# Fitting a helical minibinder to a loop-rich surface

How can a helix grip a surface made largely of loops, where exposed backbone, charged groups and greasy side chains lie side by side? Every polar group it buries gives up water and needs a new partner. That is the problem posed by this site on the immunity MXAN-0049 protein domain-containing protein of Sorangium cellulosum.

Target sequence: MYYVLSYEVPQDEDEGYLDLQDGLDFDGVDSWSLGQRFQAALPDPIEVDLVPVGGYRGEPSEMYDGNMCLMSGRLVSALLACGVDNIDHYRAVLKNTDTGQTYDYRAVNIVGLVAAADLASSVWESHDGDARIDTSFDELVVDEGKALGALMFRLAENTSTILIHAKVRDHLLSSGFPTLRFLEPSEWMT

Starting 63-residue minibinder: RPLPPMFDFLEEVGIKTLAEYKEKSKAIKDAGFDKKLQRAAVKEAKQKMQDGQEEWAEMKAAH

Here is the predicted structure of the unmutated complex.
Amino acid sequence: MYYVLSYEVPQDEDEGYLDLQDGLDFDGVDSWSLGQRFQAALPDPIEVDLVPVGGYRGEPSEMYDGNMCLMSGRLVSALLACGVDNIDHYRAVLKNTDTGQTYDYRAVNIVGLVAAADLASSVWESHDGDARIDTSFDELVVDEGKALGALMFRLAENTSTILIHAKVRDHLLSSGFPTLRFLEPSEWMT
Amino acid sequence: RPLPPMFDFLEEVGIKTLAEYKEKSKAIKDAGFDKKLQRAAVKEAKQKMQDGQEEWAEMKAAH
């Protein structure tokens, strides 16, 4: 049984939030989502700005997955403790540009793409990609036999999709990560 | 006959498949872009990813 690992960006009652400025480029890093280890030295730490919108004064999400995949240090520790062994992670510091407050994070590269979509049973469209093989899903069905027992992976058929085994989801639920979401694959819309 | 770690093997499959896809996609675009050829290139790349996973699974079964 597999779930899509997703997240919500917290908002206050005025719809304020922290805007993550993750448009950073690093020499020798082509993409954080293609499952390929980097050969380049990255800054230690990677510094990423969080820009408050609408006067937001709360906490960041435990996870962001845009240009970079960023996870709290606590989230990465929980994944490693659960037996996830295919992530390269780099020390990162998120900084609120208004308050100067910093947060202990990791930039995460999930290594290896797994082609685990059951395309015959899924509702999907194929898009013209440039360097990626993107399939847009309205209803994703995972072929568990093709997942090869993996605990965590990016889907080769759509690399914005991070799948986790039910064992991992259960561990993360018991550990308490309020901004994480664990979606049934059929609820995931790409 | 050592069994490679799964994700090291799948990383190499991804590197090769996506590099070949990128070159093919560029050639299709440079030749005036044909949607049918692009869709065929995407389908081929998905199949190569799947074939690589099956190869690793067969190696694991034979351990």

All structures here are modelled, so read every effect on binding as a prediction rather than a measurement. Each mutant is made from, and compared with, the best design so far, the incumbent. Edited residues always belong to the binder, and their contact partners to the target.

## The two helices and their connecting loop

Problem: F7, in helix 1, rests against target N86, G112, V114 and A150. K22 has no steady partner, S25 grazes G129 and D130, and F33 grazes D128. What does F7K+K22S+S25I+F33Y do?

Solution: Predicted affinity is far lower, with no reliable bound pose. Trading a packed ring for a charge is a plausible cause, though the edits are not separated.

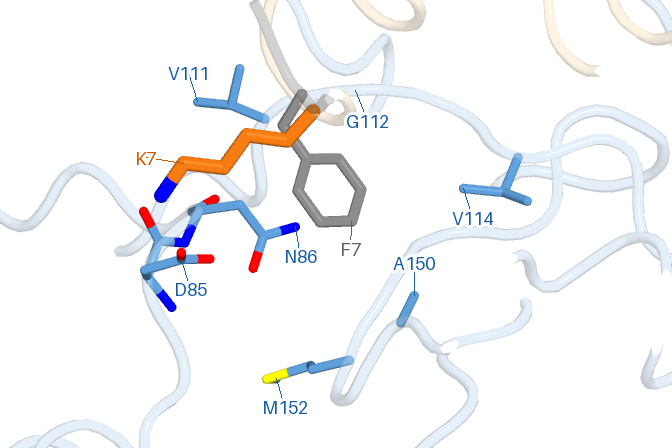
F7K overlaid on the incumbent's pose near target N86, V114 and A150, with the old side chain gray, the new orange and target residues blue. Here and below, any dashes link polar atoms that lie close in one sampled model; the description keeps to bonds found in a majority of the models.

Problem: D8 forms a salt bridge with target R37, while Y21 hydrogen-bonds to the G129 backbone and touches A131. How does D8S+Y21F fare?

Solution: Its predicted affinity is much lower, and its placement uncertain. Serine lacks the charge and phenylalanine the hydroxyl, so either lost polar link could matter.

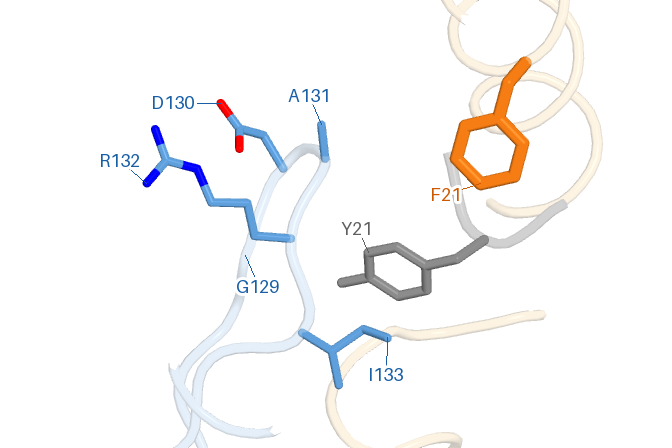
Y21F overlaid on the incumbent's pose near target G129 and A131.

Problem: Q53, in helix 2, lies against target V114, A115 and L148 and hydrogen-bonds to the backbones of A115 and K146. What if it changes along with the F7 ring, in F7V+Q53R?

Solution: Predicted affinity drops sharply, and no trustworthy pose emerges. Valine may leave a gap, and arginine cannot accept a hydrogen bond through its side chain as glutamine can.

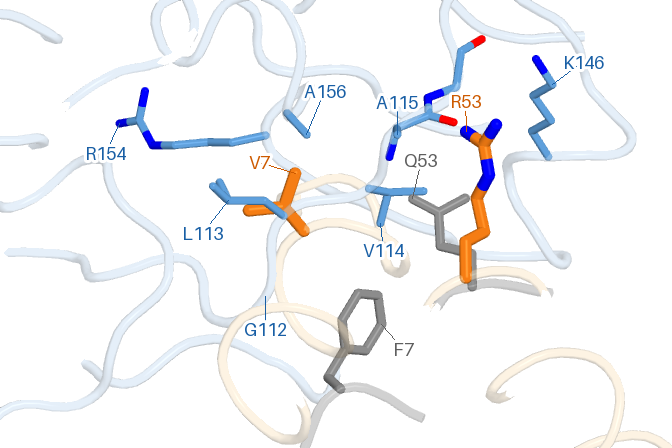
F7V+Q53R overlaid on the incumbent's pose near target V114, A115 and K146.

Problem: L10 only brushes target L113 and V114, and A57 brushes L148. With F7 and F33 also edited, what follows from F7Q+L10K+F33Y+A57I?

Solution: Far lower predicted affinity follows, without a settled pose. Polar side chains at 7 and 10 probably suit the nonpolar surface around V114 poorly.

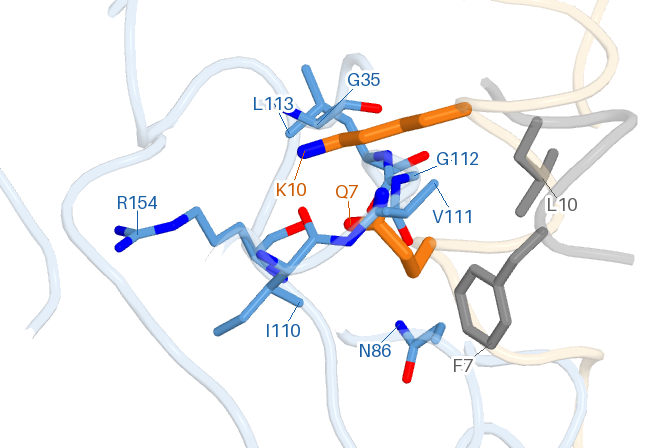
F7Q+L10K overlaid on the incumbent's pose near target V111, G112 and L113.

## The target's Q36–R37 loop and neighbouring patches

Problem: E11 contacts target Q36, R37 and V111, pairing with R37's charge and hydrogen-bonding to its backbone. What happens with E11M?

Solution: Predicted affinity is essentially unchanged, and the incumbent stays. Methionine keeps the packing without the polar links, while binder F7 loses target G112 and binder V42 loses target I133. This salt bridge appears dispensable.

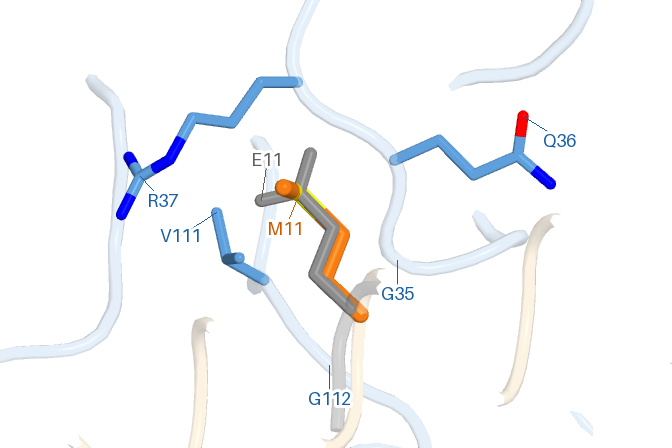
E11M beside target Q36, R37 and V111.

Problem: F7 sits against the target's V114 patch, whereas S25, F33 and A57 make only glancing contacts. Where does F7Q+S25E+F33I+A57G land?

Solution: It lands far lower in predicted affinity and cannot be placed reliably. Ring loss is again a suspect, but glutamate near target D130 or a helix-loosening glycine could contribute.

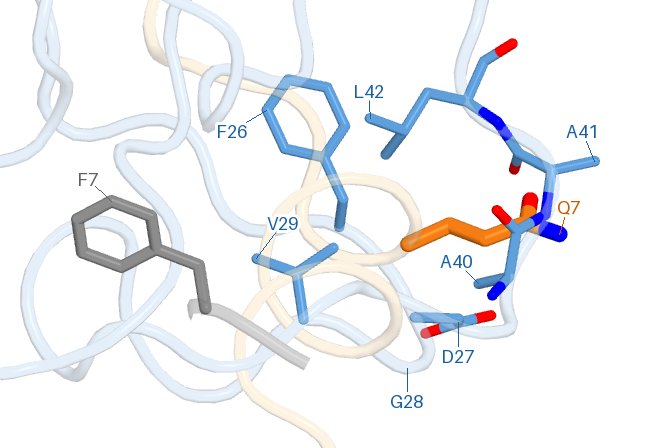
F7Q overlaid on the incumbent's pose, with target F26, V29 and L42.

Problem: L10 skims target L113 and V114, and Q53 bonds to the A115 and K146 backbones. What is the effect of L10M+Q53E?

Solution: Predicted affinity is much lower, with no dependable pose. Glutamate keeps glutamine's shape but cannot donate a hydrogen bond and adds a charge, making it the likelier cause.

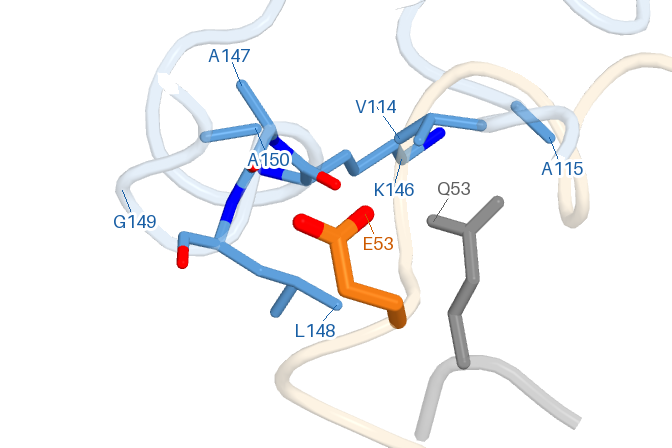
Q53E overlaid on the incumbent's pose near target A115, K146 and L148.

Problem: I15, in helix 1, leans on target Q36. What does I15V do?

Solution: This edit alone makes predicted affinity far lower and the pose uncertain. Valine may fall short of Q36, though that contact hardly explains so large an effect.

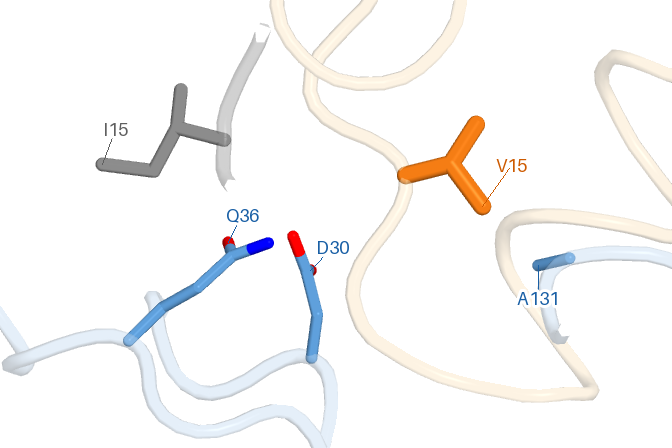
I15V overlaid on the incumbent's pose near target D30, Q36 and A131.

Problem: M6 touches target L148 and A150, L18 touches L34 and I133, A45 also meets I133, and S25 grazes G129 and D130. What about M6E+L18F+S25M+A45R?

Solution: The mutant has much lower predicted affinity and no convincing pose. Charges against nonpolar partners, or crowding around I133, could be responsible.

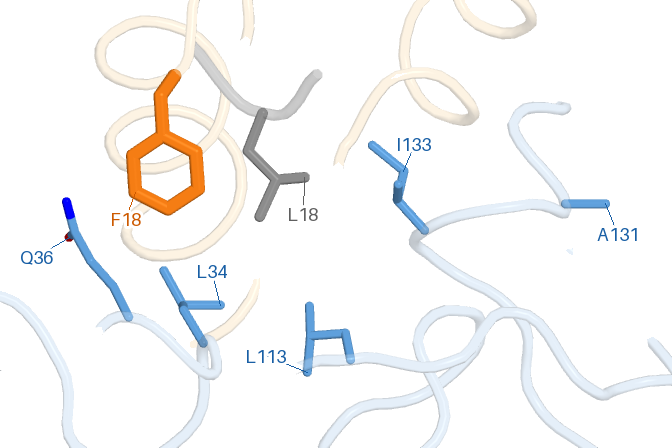
L18F beside target L34, L113 and I133.

Problem: Q38 touches target D128 and bonds to the G129 backbone. I15 meets Q36, F33 skims D128, and Q53 holds A115 and K146. How does I15V+F33W+Q38I+Q53R compare?

Solution: Predicted affinity falls steeply, leaving the pose unresolved. I15V alone had that effect, and removing both glutamine amides may compound it.

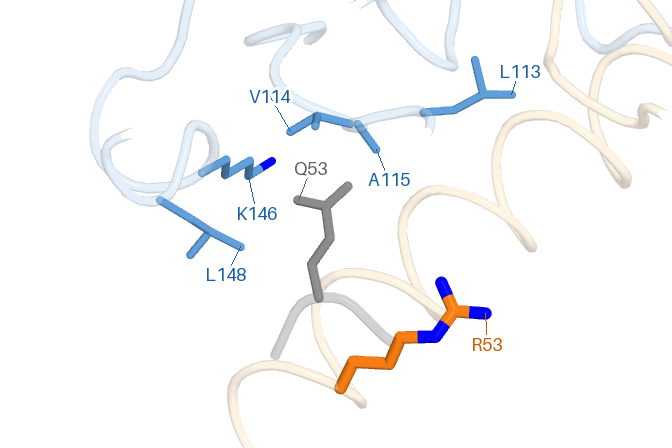
Q53R overlaid on the incumbent's pose near target A115, K146 and L148.

## Around target L113 and V114

Problem: F7 covers target N86, G112, V114 and A150. What comes of F7W?

Solution: Predicted affinity is higher, and this mutant becomes the incumbent. Tryptophan retains those contacts and adds a hydrogen bond to target D85. Its indole seems to suit a packing surface with a polar rim, offering both a broad ring and an NH donor.

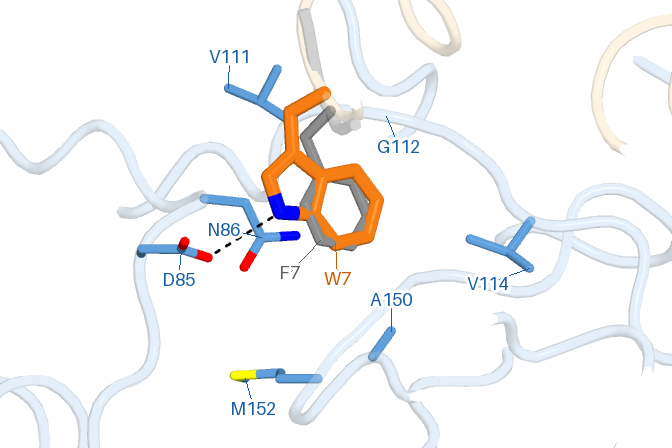
F7W beside target D85, N86, V114 and A150.

Problem: E11 still contacts target Q36, R37 and V111, and M49, in helix 2, now lies against I133 and A156. What does E11Q+M49F bring?

Solution: It brings far higher predicted affinity, and both edits carry forward. F49 contacts target L113, A115 and A156. Q11 keeps the R37 backbone bond but gives up the salt bridge and V111. Elsewhere, binder W7 reaches V111, binder E54 pairs with target K146, and binder L18 leaves target L34. The new ring plausibly fills a nonpolar hollow better, although neither edit is tested alone.

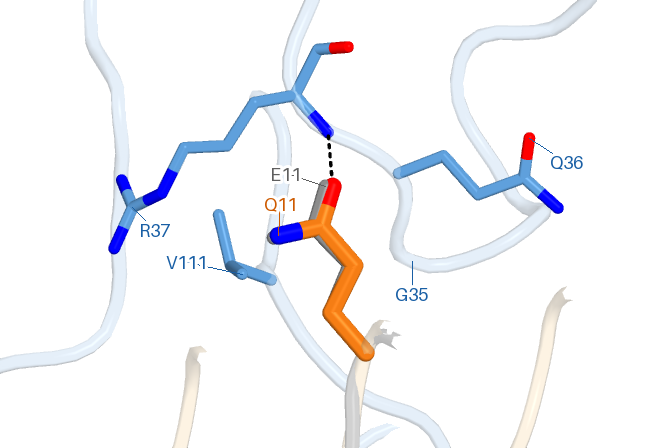
E11Q beside target Q36, R37 and V111.

## The middle of helix 2

Problem: K43 lies on target W124, and K46 on L119 and E157, while W7 and F49 hold the patches just described. What happens with W7M+K43L+K46V+F49Y?

Solution: Predicted affinity is far lower, and no firm pose results. Losing the indole, or pushing a tyrosine hydroxyl among nonpolar residues, might explain it.

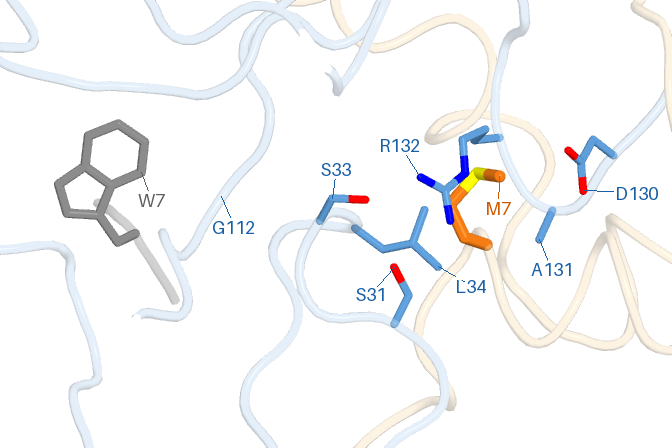
W7M overlaid on the incumbent's pose, with target L34, G112 and R132.

Problem: K43 meets target W124 from within helix 2. How does K43P fare?

Solution: Much lower predicted affinity results, with the placement in doubt. Proline lacks the backbone NH that a helix uses, so it probably distorts this segment.

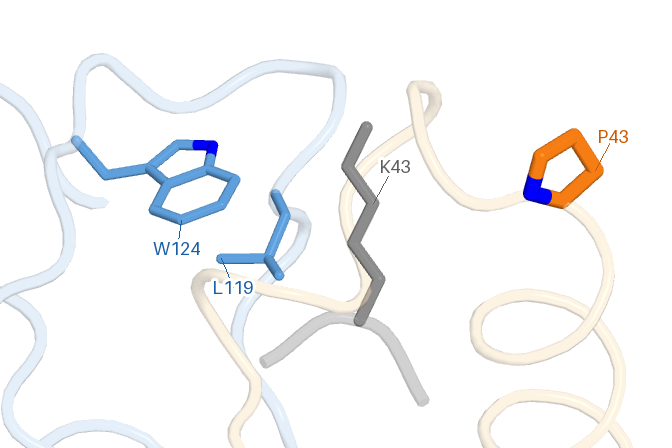
K43P overlaid on the incumbent's pose near target L119 and W124.

Problem: R39 rests on target W124, bonds to its backbone and pairs with E125. Q50 touches A115 and K146 and bonds to the A115 backbone. What does R39H+Q50Y change?

Solution: Predicted affinity holds about level, so the incumbent remains. H39 keeps only the W124 packing, while Y50 keeps its neighbours and bonds to the A117 backbone instead. Binder K46 gains a salt bridge to target E157 as binder E54 loses its own. Gains and losses may cancel.

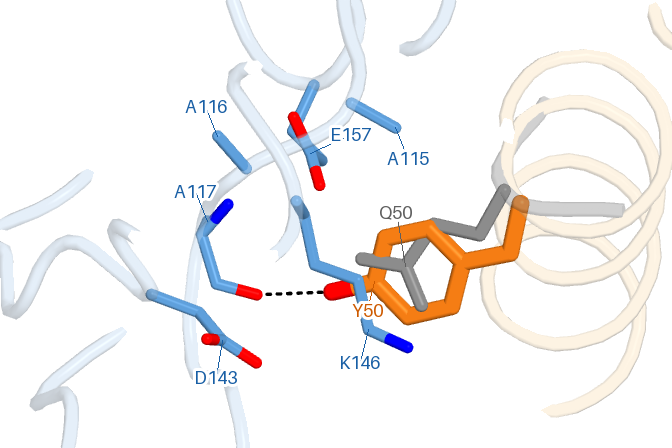
Q50Y beside target A115, A117 and K146.

## The middle of helix 1 and its surroundings

Problem: Q11 touches target Q36 and R37, bonding to the latter's backbone, and S25 now bonds to the G129 backbone. K43 meets W124, and K46 meets L119 and E157. What about Q11M+S25A+K43I+K46S?

Solution: Predicted affinity is higher, making this the incumbent. M11 contacts Q36, R37 and V111, A25 meets D130, I43 keeps W124, and S46 hydrogen-bonds to E157. Binder L10 gains target L148, while binder Q50 loses its backbone bond. Better packing may outweigh the lost polar links, but no single edit can take the credit.

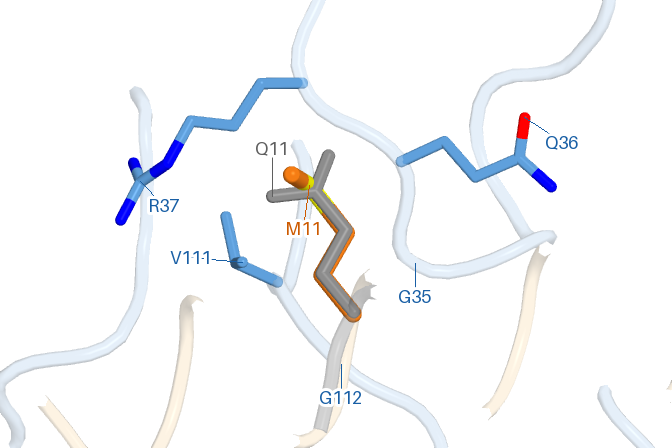
Q11M beside target Q36, R37 and V111.

Problem: M11 lies across target Q36, R37 and V111, and K26 scarcely reaches D130. Where does M11Y+K26H stand?

Solution: It stands far lower in predicted affinity. Y11 keeps those partners and adds a bond to the R37 backbone, and H26 has no steady contact. However, binder W7, I15 and Y21 lose target V111, Q36 and D130, respectively. The bulky ring may shift helix 1.

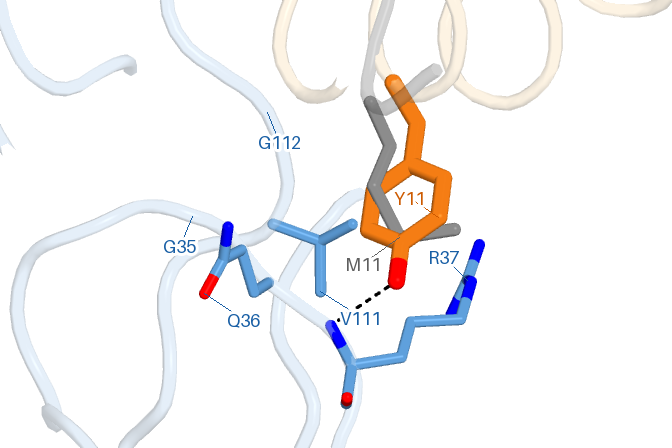
M11Y beside target Q36, R37 and V111.

Problem: L10 touches target L148, and L18 sits loosely among L34, Q36, L113, R132 and I133. What does L10F+L18D do?

Solution: Predicted affinity is lower. F10 adds V114 and D18 meets R132, but binder M6, M11 and Y21 lose target L148, V111 and D130, respectively. A carboxylate in partly greasy surroundings may be costly, or the new ring may displace its neighbours.

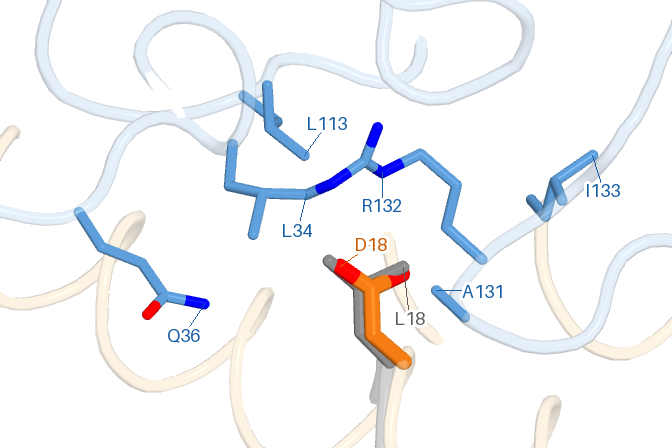
L18D beside target L34, L113, R132 and I133.

## The whole interface

The best design is the start plus F7W+E11M+S25A+K43I+K46S+M49F. Its predicted affinity is far higher than the starting design's, and its interface is modelled with confidence.

Final sequence: RPLPPMWDFLMEVGIKTLAEYKEKAKAIKDAGFDKKLQRAAVIEASQKFQDGQEEWAEMKAAH

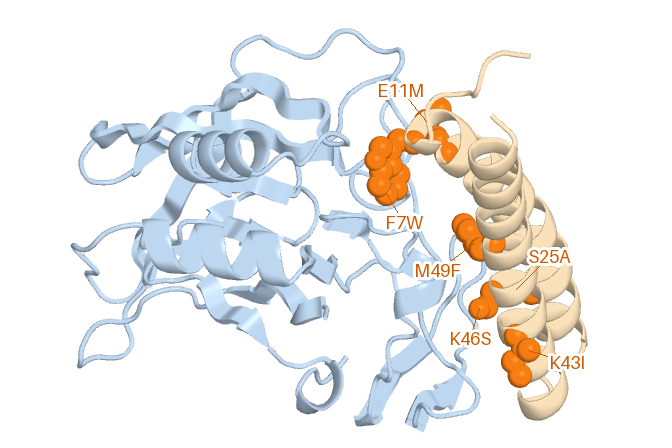
The final complex, target pale blue and binder pale orange, with side chains that differ from the start as orange spheres.

What does this target want? The predictions most clearly favor tryptophan at binder position 7, covering target V114 and bonding to D85, and isoleucine over valine at 15, against Q36. Position 11 accepts flexible glutamate, glutamine or methionine and needs no charge.

Evidence from combined edits is weaker. It favors phenylalanine at 49 against target L113, A115 and A156, and glutamine at 53 to satisfy exposed backbone. It also supports keeping binder D8 and Y21 for their polar links, and allows alanine at 25, isoleucine at 43 and serine at 46.

The predictions argue against proline within helix 2 and, more tentatively, against non-aromatic residues at 7, tyrosine at 11, and charges at 6, 18, 45 or 53.